Antibody Fv mutations against a lipoyl-binding domain

The target was a lipoyl-binding domain-containing protein from Eubacteriales.

Target sequence, possibly a single domain: MVKIFKLPKMGSTMKEGTVGKYLVAVGDKVSEGDFLYEVETDKITNQVESDMKGYVRKLLVEEGTLVACQTPVLILSEDENEDIATYL

Starting Fv, numbered sequentially along each chain: VH: QVQLVQSGAEVKKPGSSVKVSCKASGGDDDSYGFSWVRQAPGQGLEYLGYIRLDRSRPNYNEKFKGRVTITADKSTSTAYMELSSLRSEDTAVYYCARNERIGGVINGGMGVWGQGTMVTVSS VL: DVVMTQSPLSLPVTLGQPASISCRSSQSLVSILGNIYLNWFQQRPGQSPRRLIYKASNRASGVPDRFSGSGSGTDFTLKISRVEAEDVGVYYCMQSYFLPSTFGQGTKLEIK

Co-folded model of the target and the binder:
């Protein structure tokens, strides 16, 4: 199973946010509840948790980059060798 | 029944370094990492950083970045914290604590604590 | 850094009476998934800290049921329904949602 984590909408008026610090790296094994990356706005900084176990396959946005909500940020897969080409 | 056993007390001169060890023993193997916290005499608790055993990659409180090094040896279930360029203000008890998954969160608090290691920095 | 503010800092209590400690964070500790990253610790004189409460309201294993936690967002409370002599010590709240983790100043509980 492959999951693409996206920049979350953290308020009804939020249209964009900055990908802050990544708390994981490509190849890391993660569990449900692990923090993956920070999302910064002009008012708050939140962390994005994983809702599944798996392996970090790709970081799609560089730290410090302002992106729109729903922009893909990180790819996770349950199998560390799963082909993810179709998701890029 | 996990226990964390830390290395013994140390007396150090300013400008030197100290390395404190923290070994996990007993209990099950669901521990995922170790946090380091210090407490100056008569003061509160201050977080230094943590490391996950499965990643061997530390995360630091930026206040101490450049002076603190946190490492781990998964084969011995031992974490280490080294603090360099010691000052008298670094005199404190240094604690390790186990991070563990509780209630669906990985950082559900520091559930098991070591006995503490007194580090005294004096000339 | 997220600031954790405890009140009161000193709490004298008569044996058998209730005690209440407040903790406020400078940012919400509720994650996007709804998890609450607020913990309470007890440090008895001369001892290491001991976890009492995780996720704002869940008692850690082995903690007596006279301890309870409540709150969400930025405002949290630890209550002891009937203070016993063994409850003497310093109580800390801690957030573990933002890096670095940060502690409140501590509340010293004493028996009058």

All structures and binding changes below were predicted computationally, and none was measured.

1. VH R57S replaced a CDR-H2 arginine that formed a salt bridge with target D28. With this mutation in place, the Fv was predicted to bind more loosely, so the starting design remained the current lead. Serine made no lasting contact, and the bridge from VH R55 to target D34 also disappeared. A short, neutral side chain probably could not serve this acidic patch.

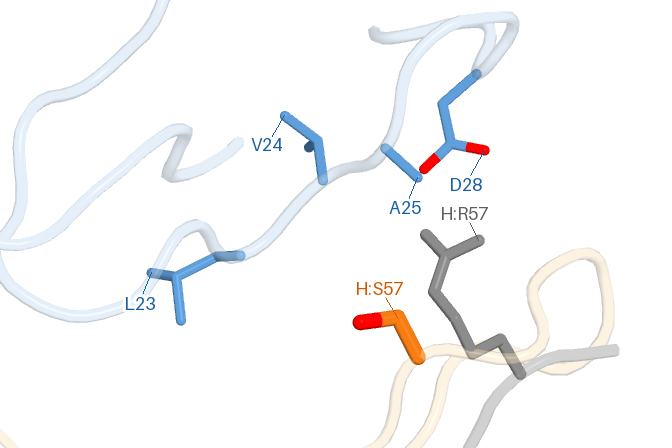
VH R57S beside target L23, V24, A25 and D28, with the old side chain gray, the new one orange and target residues blue. The close-ups each come from a single predicted structure, whose polar contacts are dashed; only those that persist from model to model count as bonds in the text.

2. VH L53P + VH R55D + VL S96N changed CDR-H2 and CDR-L3. VH R55 had paired with target D28 and D34 and hydrogen-bonded to the K29 backbone, while VH L53 had no stable contact and VL S96 grazed target F35. Following these mutations, predicted binding was far weaker than for the current lead. The mutant could not be placed reliably on the target. Repulsion between the new aspartate and the acidic patch was plausible, but no mutation was isolated here.

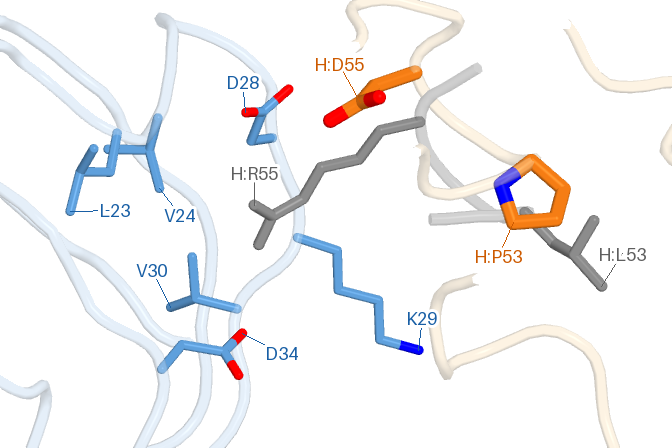
VH R55D + VH L53P laid onto the earlier pose, near target D28, K29 and D34.

3. VL S31N altered a CDR-L1 serine that hydrogen-bonded to target E49. In the model, this mutant looked like a large step backward. No dependable pose emerged to explain why, although the longer amide may not have fitted where the small hydroxyl met the carboxylate.

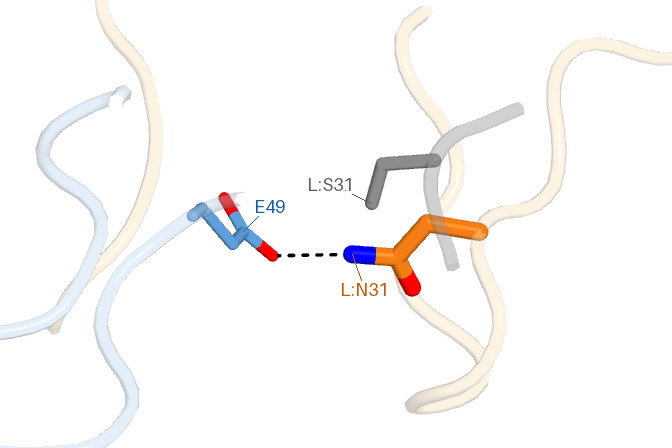
VL S31N next to target E49.

4. VL L33V shortened a CDR-L1 leucine that rested against target E49 and D51. When it was modeled, the complex was destabilized. The binding geometry was uncertain, but valine, which branches closer to the backbone, may have lacked leucine's reach.

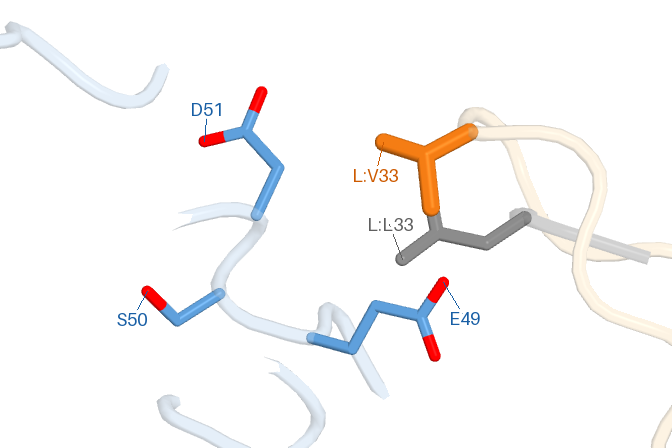
VL L33V with target E49, S50 and D51.

5. VL L33H exchanged the same leucine, which lay on target E49 and D51, for histidine. It was a large predicted loss for binding, again without a trustworthy pose. A rigid, polar ring was perhaps a poor substitute for aliphatic packing, even beside acidic residues.

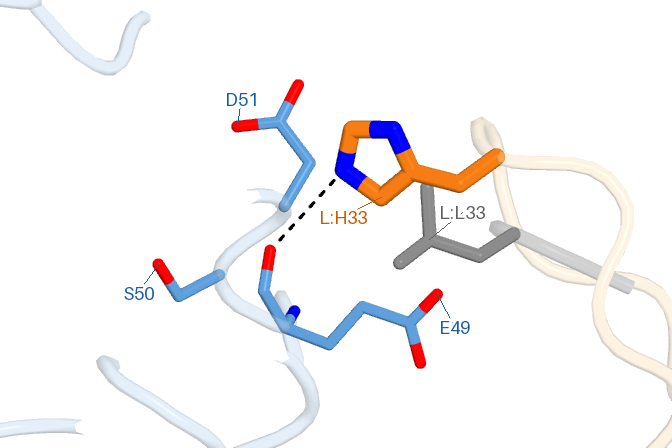
VL L33H with target E49, S50 and D51.

6. VH G104H added a side chain to a CDR-H3 glycine that only brushed target E32 and G33. Once histidine was introduced, the Fv was expected to bind more loosely. Its contacts could not be assigned, so crowding or distortion of the loop by the ring remained conjecture.

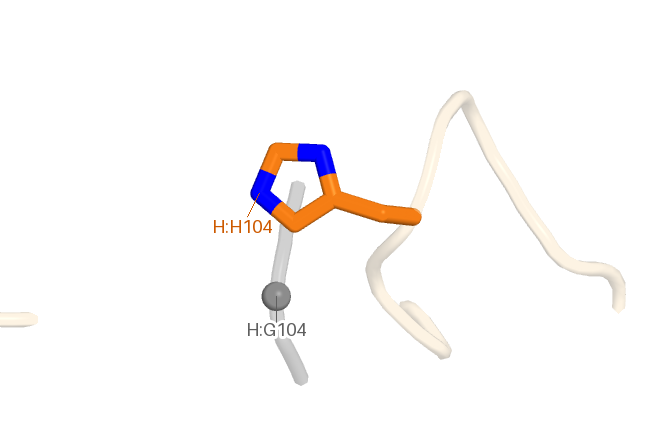
VH G104H laid onto the earlier pose, with no target residue close enough to draw.

7. VH I102P changed a CDR-H3 residue with no persistent target contact. Following this mutation, the Fv was predicted to bind more strongly, and the mutant became the current lead. Proline did not engage the target either, but the backbone of nearby VH G104 gained a hydrogen bond to target D34. Because proline restricts backbone rotation, it may have held the loop in a shape suited to binding.

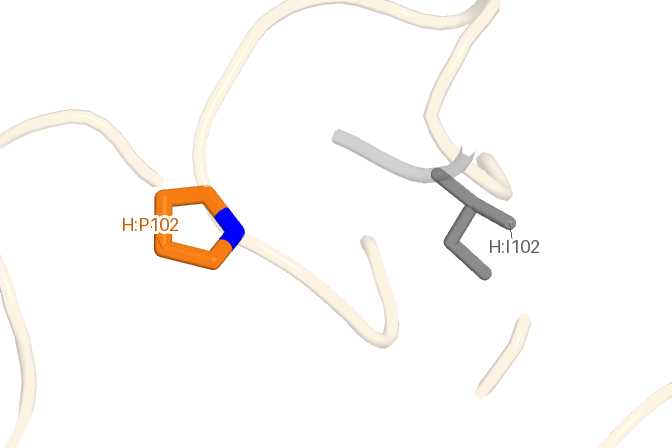
VH I102P, with the old binder laid onto the new pose and no target residue close enough to draw.

8. VH G104N + VH V105S + VL F98I changed CDR-H3 and CDR-L3. VH G104 had made its backbone bond to target D34, VH V105 had skimmed target F35, and VL F98 had leaned on target T45. The mutant looked like a large computed improvement and became the current lead, with VH I102P retained. VH N104 kept the backbone bond, VH S105 had no stable contact, and VL I98 covered target T45 and N46. VH I106 and VH N107 now packed against target F35, and VL Q27 hydrogen-bonded to the target T45 backbone. These gains apparently outweighed losing the bridge from VH R55 to target D34 and the contact of VL L33 with target D51. Better burial of the F35 ring may have helped, but no single mutation could be credited.

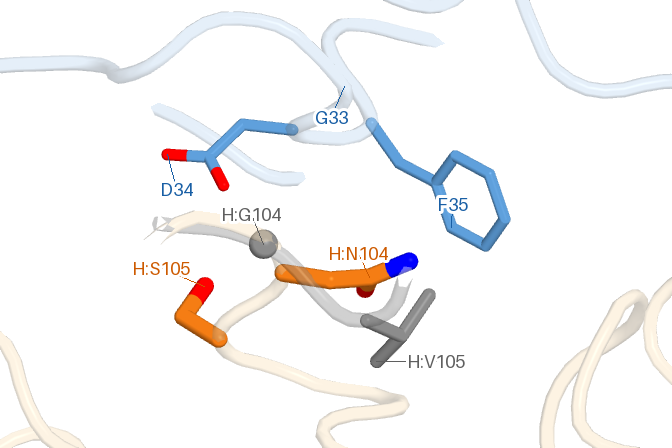
VH G104N + VH V105S beside target G33, D34 and F35.

9. VL Y97L replaced a CDR-L3 tyrosine that lay across target F35, N46 and Q47 and hydrogen-bonded to N46 and Q47. When it was modeled, the complex was essentially unaffected, and the current lead was kept. Leucine preserved the packing on F35 and Q47 and the bond from its own backbone to Q47. VL V30 gained a backbone bond to target N46, and VL I32 reached target N46 and V48, which may have offset the tyrosine's lost contacts.

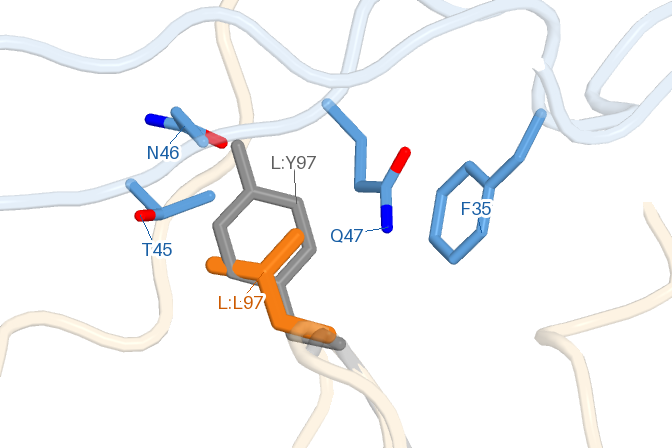
VL Y97L among target F35, T45, N46 and Q47.

10. VH R57N removed the arginine that now rested on target A25 as well as pairing with target D28. It was a predicted loss for binding. Asparagine only grazed A25, although VH R55 recovered its bridge to target D34. As with serine, the likely cause was the loss of a long, positively charged partner for D28.

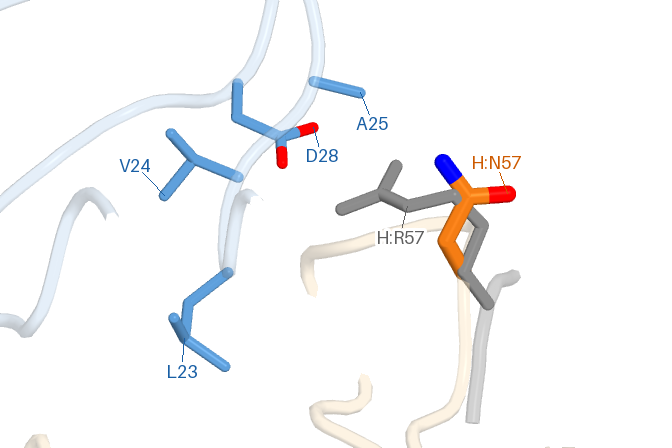
VH R57N near target L23, V24, A25 and D28.

11. VL Y97I again replaced the tyrosine spanning target F35, N46 and Q47. With isoleucine installed, the Fv was predicted to bind more loosely than the current lead. The new residue made only glancing contact there and lacked the backbone bond to Q47 that leucine had preserved. Since the two side chains are isomers, branching next to the backbone was a likelier problem than size.

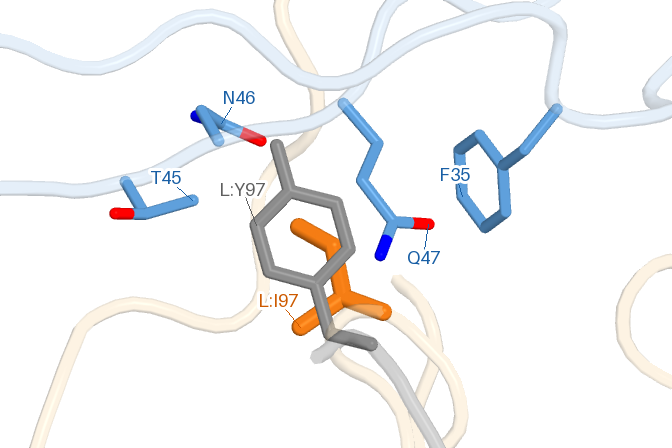
VL Y97I among target F35, T45, N46 and Q47.

12. VH I106G + VL I32P + VL L33A trimmed hydrophobic side chains in CDR-H3 and CDR-L1. VH I106 had sat against target F35, VL I32 against target P8 and M10, and VL L33 against target E49. Following these mutations, predicted binding was weaker. Glycine and alanine scarcely reached their partners, while proline kept target M10 and traded P8 for N46. Reduced packing probably explained the result, although each mutation's share was unknown.

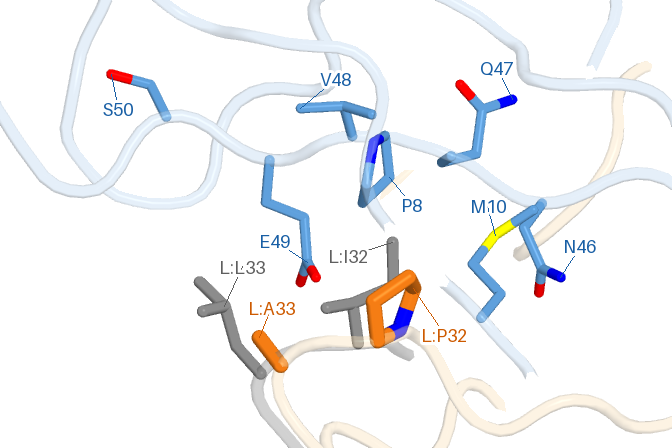
VL I32P + VL L33A near target P8, M10, N46 and E49.

13. VL S96N, this time alone, changed a serine in marginal contact with target F35. In the model it looked like a wash, and it was not carried forward. Asparagine remained just as peripheral, and VL L99 lost its contact with target L23. This pointed to the VH mutations as the trouble in mutant 2, although the background had since changed.

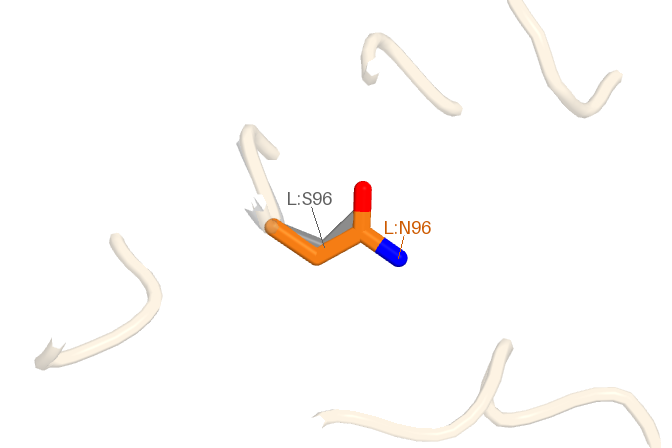
VL S96N, with no target residue close enough to draw.

14. VH I106V shortened the CDR-H3 isoleucine lying against target F35. The modeled complex was about as stable as before, so the current lead stood. Valine still packed against the ring, and VH R52 gained a hydrogen bond to the target K29 backbone. The smaller aliphatic side chain seemed sufficient for this contact.

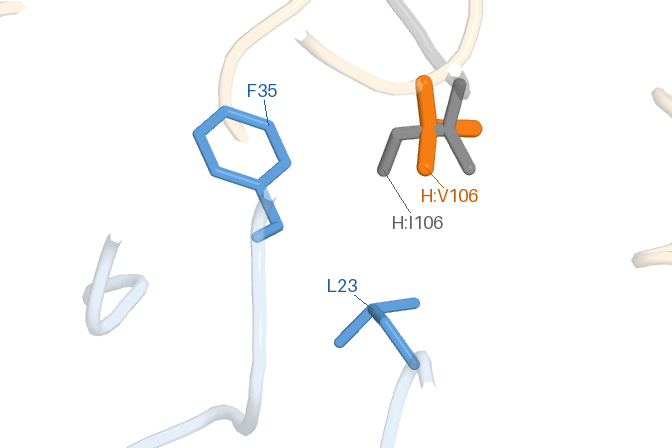
VH I106V beside target L23 and F35.

15. VL Y37V replaced a CDR-L1 tyrosine that packed against target F35 and E49 and hydrogen-bonded to E49. It was a computed loss for binding. Valine lost E49 and hardly reached F35, while VH N107 also slipped off that ring. New packing elsewhere, including VL I32 on target V48, did not compensate. Tyrosine probably suited the site by offering both a ring to the phenylalanine and a hydroxyl to the glutamate.

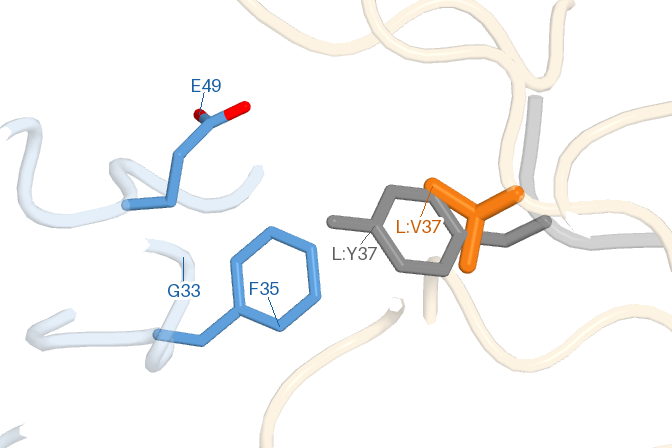
VL Y37V with target G33, F35 and E49.

16. VH G103Y + VL I32A + VL L33N changed CDR-H3 and CDR-L1. VH G103 had lightly touched target S31, E32 and D34, VL I32 had covered target P8 and M10, and VL L33 had rested on target E49. Once these mutations were made, the Fv was expected to bind far more loosely. Tyrosine found no lasting partner, and both new VL residues merely brushed E49. Lost CDR-L1 packing was a likely contributor, though replacing the glycine may also have strained CDR-H3.

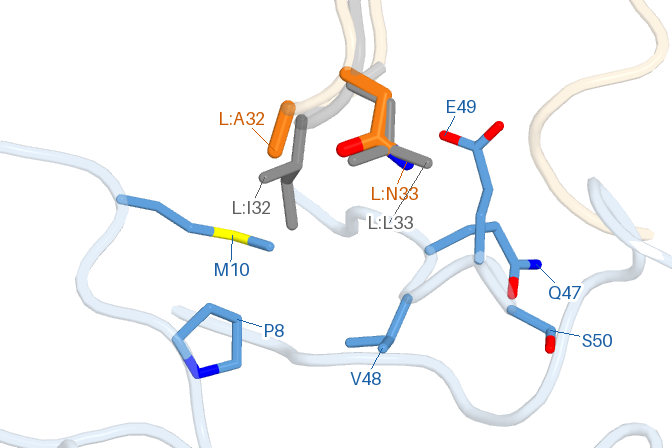
VL I32A + VL L33N near target P8, M10, V48 and E49.

17. VH G103M + VL Y37F + VL Y97L altered the same glycine near target S31, E32 and D34, along with the tyrosines linking target F35 to E49 (VL Y37) and to N46 and Q47 (VL Y97). Following these mutations, predicted binding was far weaker. Methionine had no stable contact, VL F37 kept its packing but lost the E49 hydrogen bond, and VL L97 retained F35 and its backbone bond to Q47. Since VL Y97L alone had been neutral, suspicion fell on the missing VL Y37 hydroxyl, the loss of VH G103, or the combination.

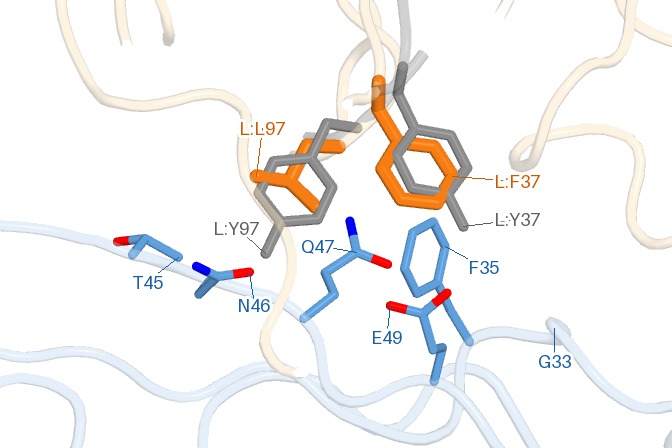
VL Y97L + VL Y37F among target F35, N46, Q47 and E49.

The best design overall was mutant 8, carrying VH I102P + VH G104N + VH V105S + VL F98I. Its interface was confidently modeled, and it was predicted to bind far better than the starting Fv.

Final sequences: VH: QVQLVQSGAEVKKPGSSVKVSCKASGGDDDSYGFSWVRQAPGQGLEYLGYIRLDRSRPNYNEKFKGRVTITADKSTSTAYMELSSLRSEDTAVYYCARNERPGNSINGGMGVWGQGTMVTVSS VL: DVVMTQSPLSLPVTLGQPASISCRSSQSLVSILGNIYLNWFQQRPGQSPRRLIYKASNRASGVPDRFSGSGSGTDFTLKISRVEAEDVGVYYCMQSYILPSTFGQGTKLEIK

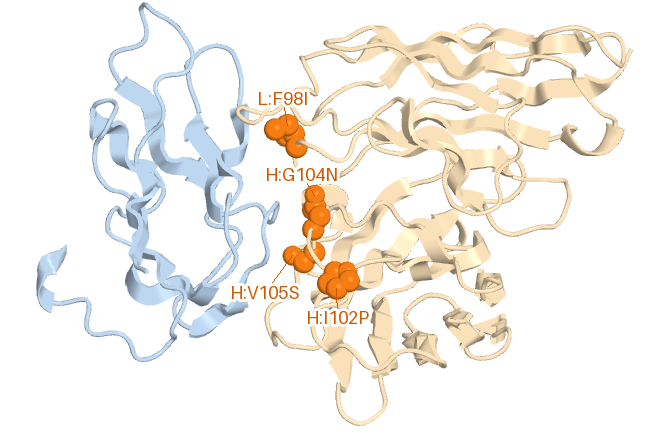
The final complex, with the target pale blue, the binder pale orange and side chains that differ from the start as orange spheres.

Overall, the predictions favored long, positive side chains facing target D28 and D34, supplied by VH R52, R55 and R57, of which only R57 was tested alone. Around target F35, they favored isoleucine or valine at VH 106, tyrosine or leucine at VL 97, and tyrosine at VL 37. Target E49 was best served by hydroxyls at VL 31 and 37 with leucine at VL 33, while VL I32 supplied hydrophobic cover for target P8 and M10. The predicted gains came from proline at VH 102 and from VH N104, VH S105 and VL I98 as a set, apparently in large part through the contacts of other residues.

The predictions disfavored short, neutral residues at VH 57, histidine at VH 104, asparagine at VL 31, valine or histidine at VL 33, valine at VL 37 and isoleucine at VL 97. Large side chains at VH 103 and an acid at VH 55 also looked risky, although these appeared only alongside other mutations.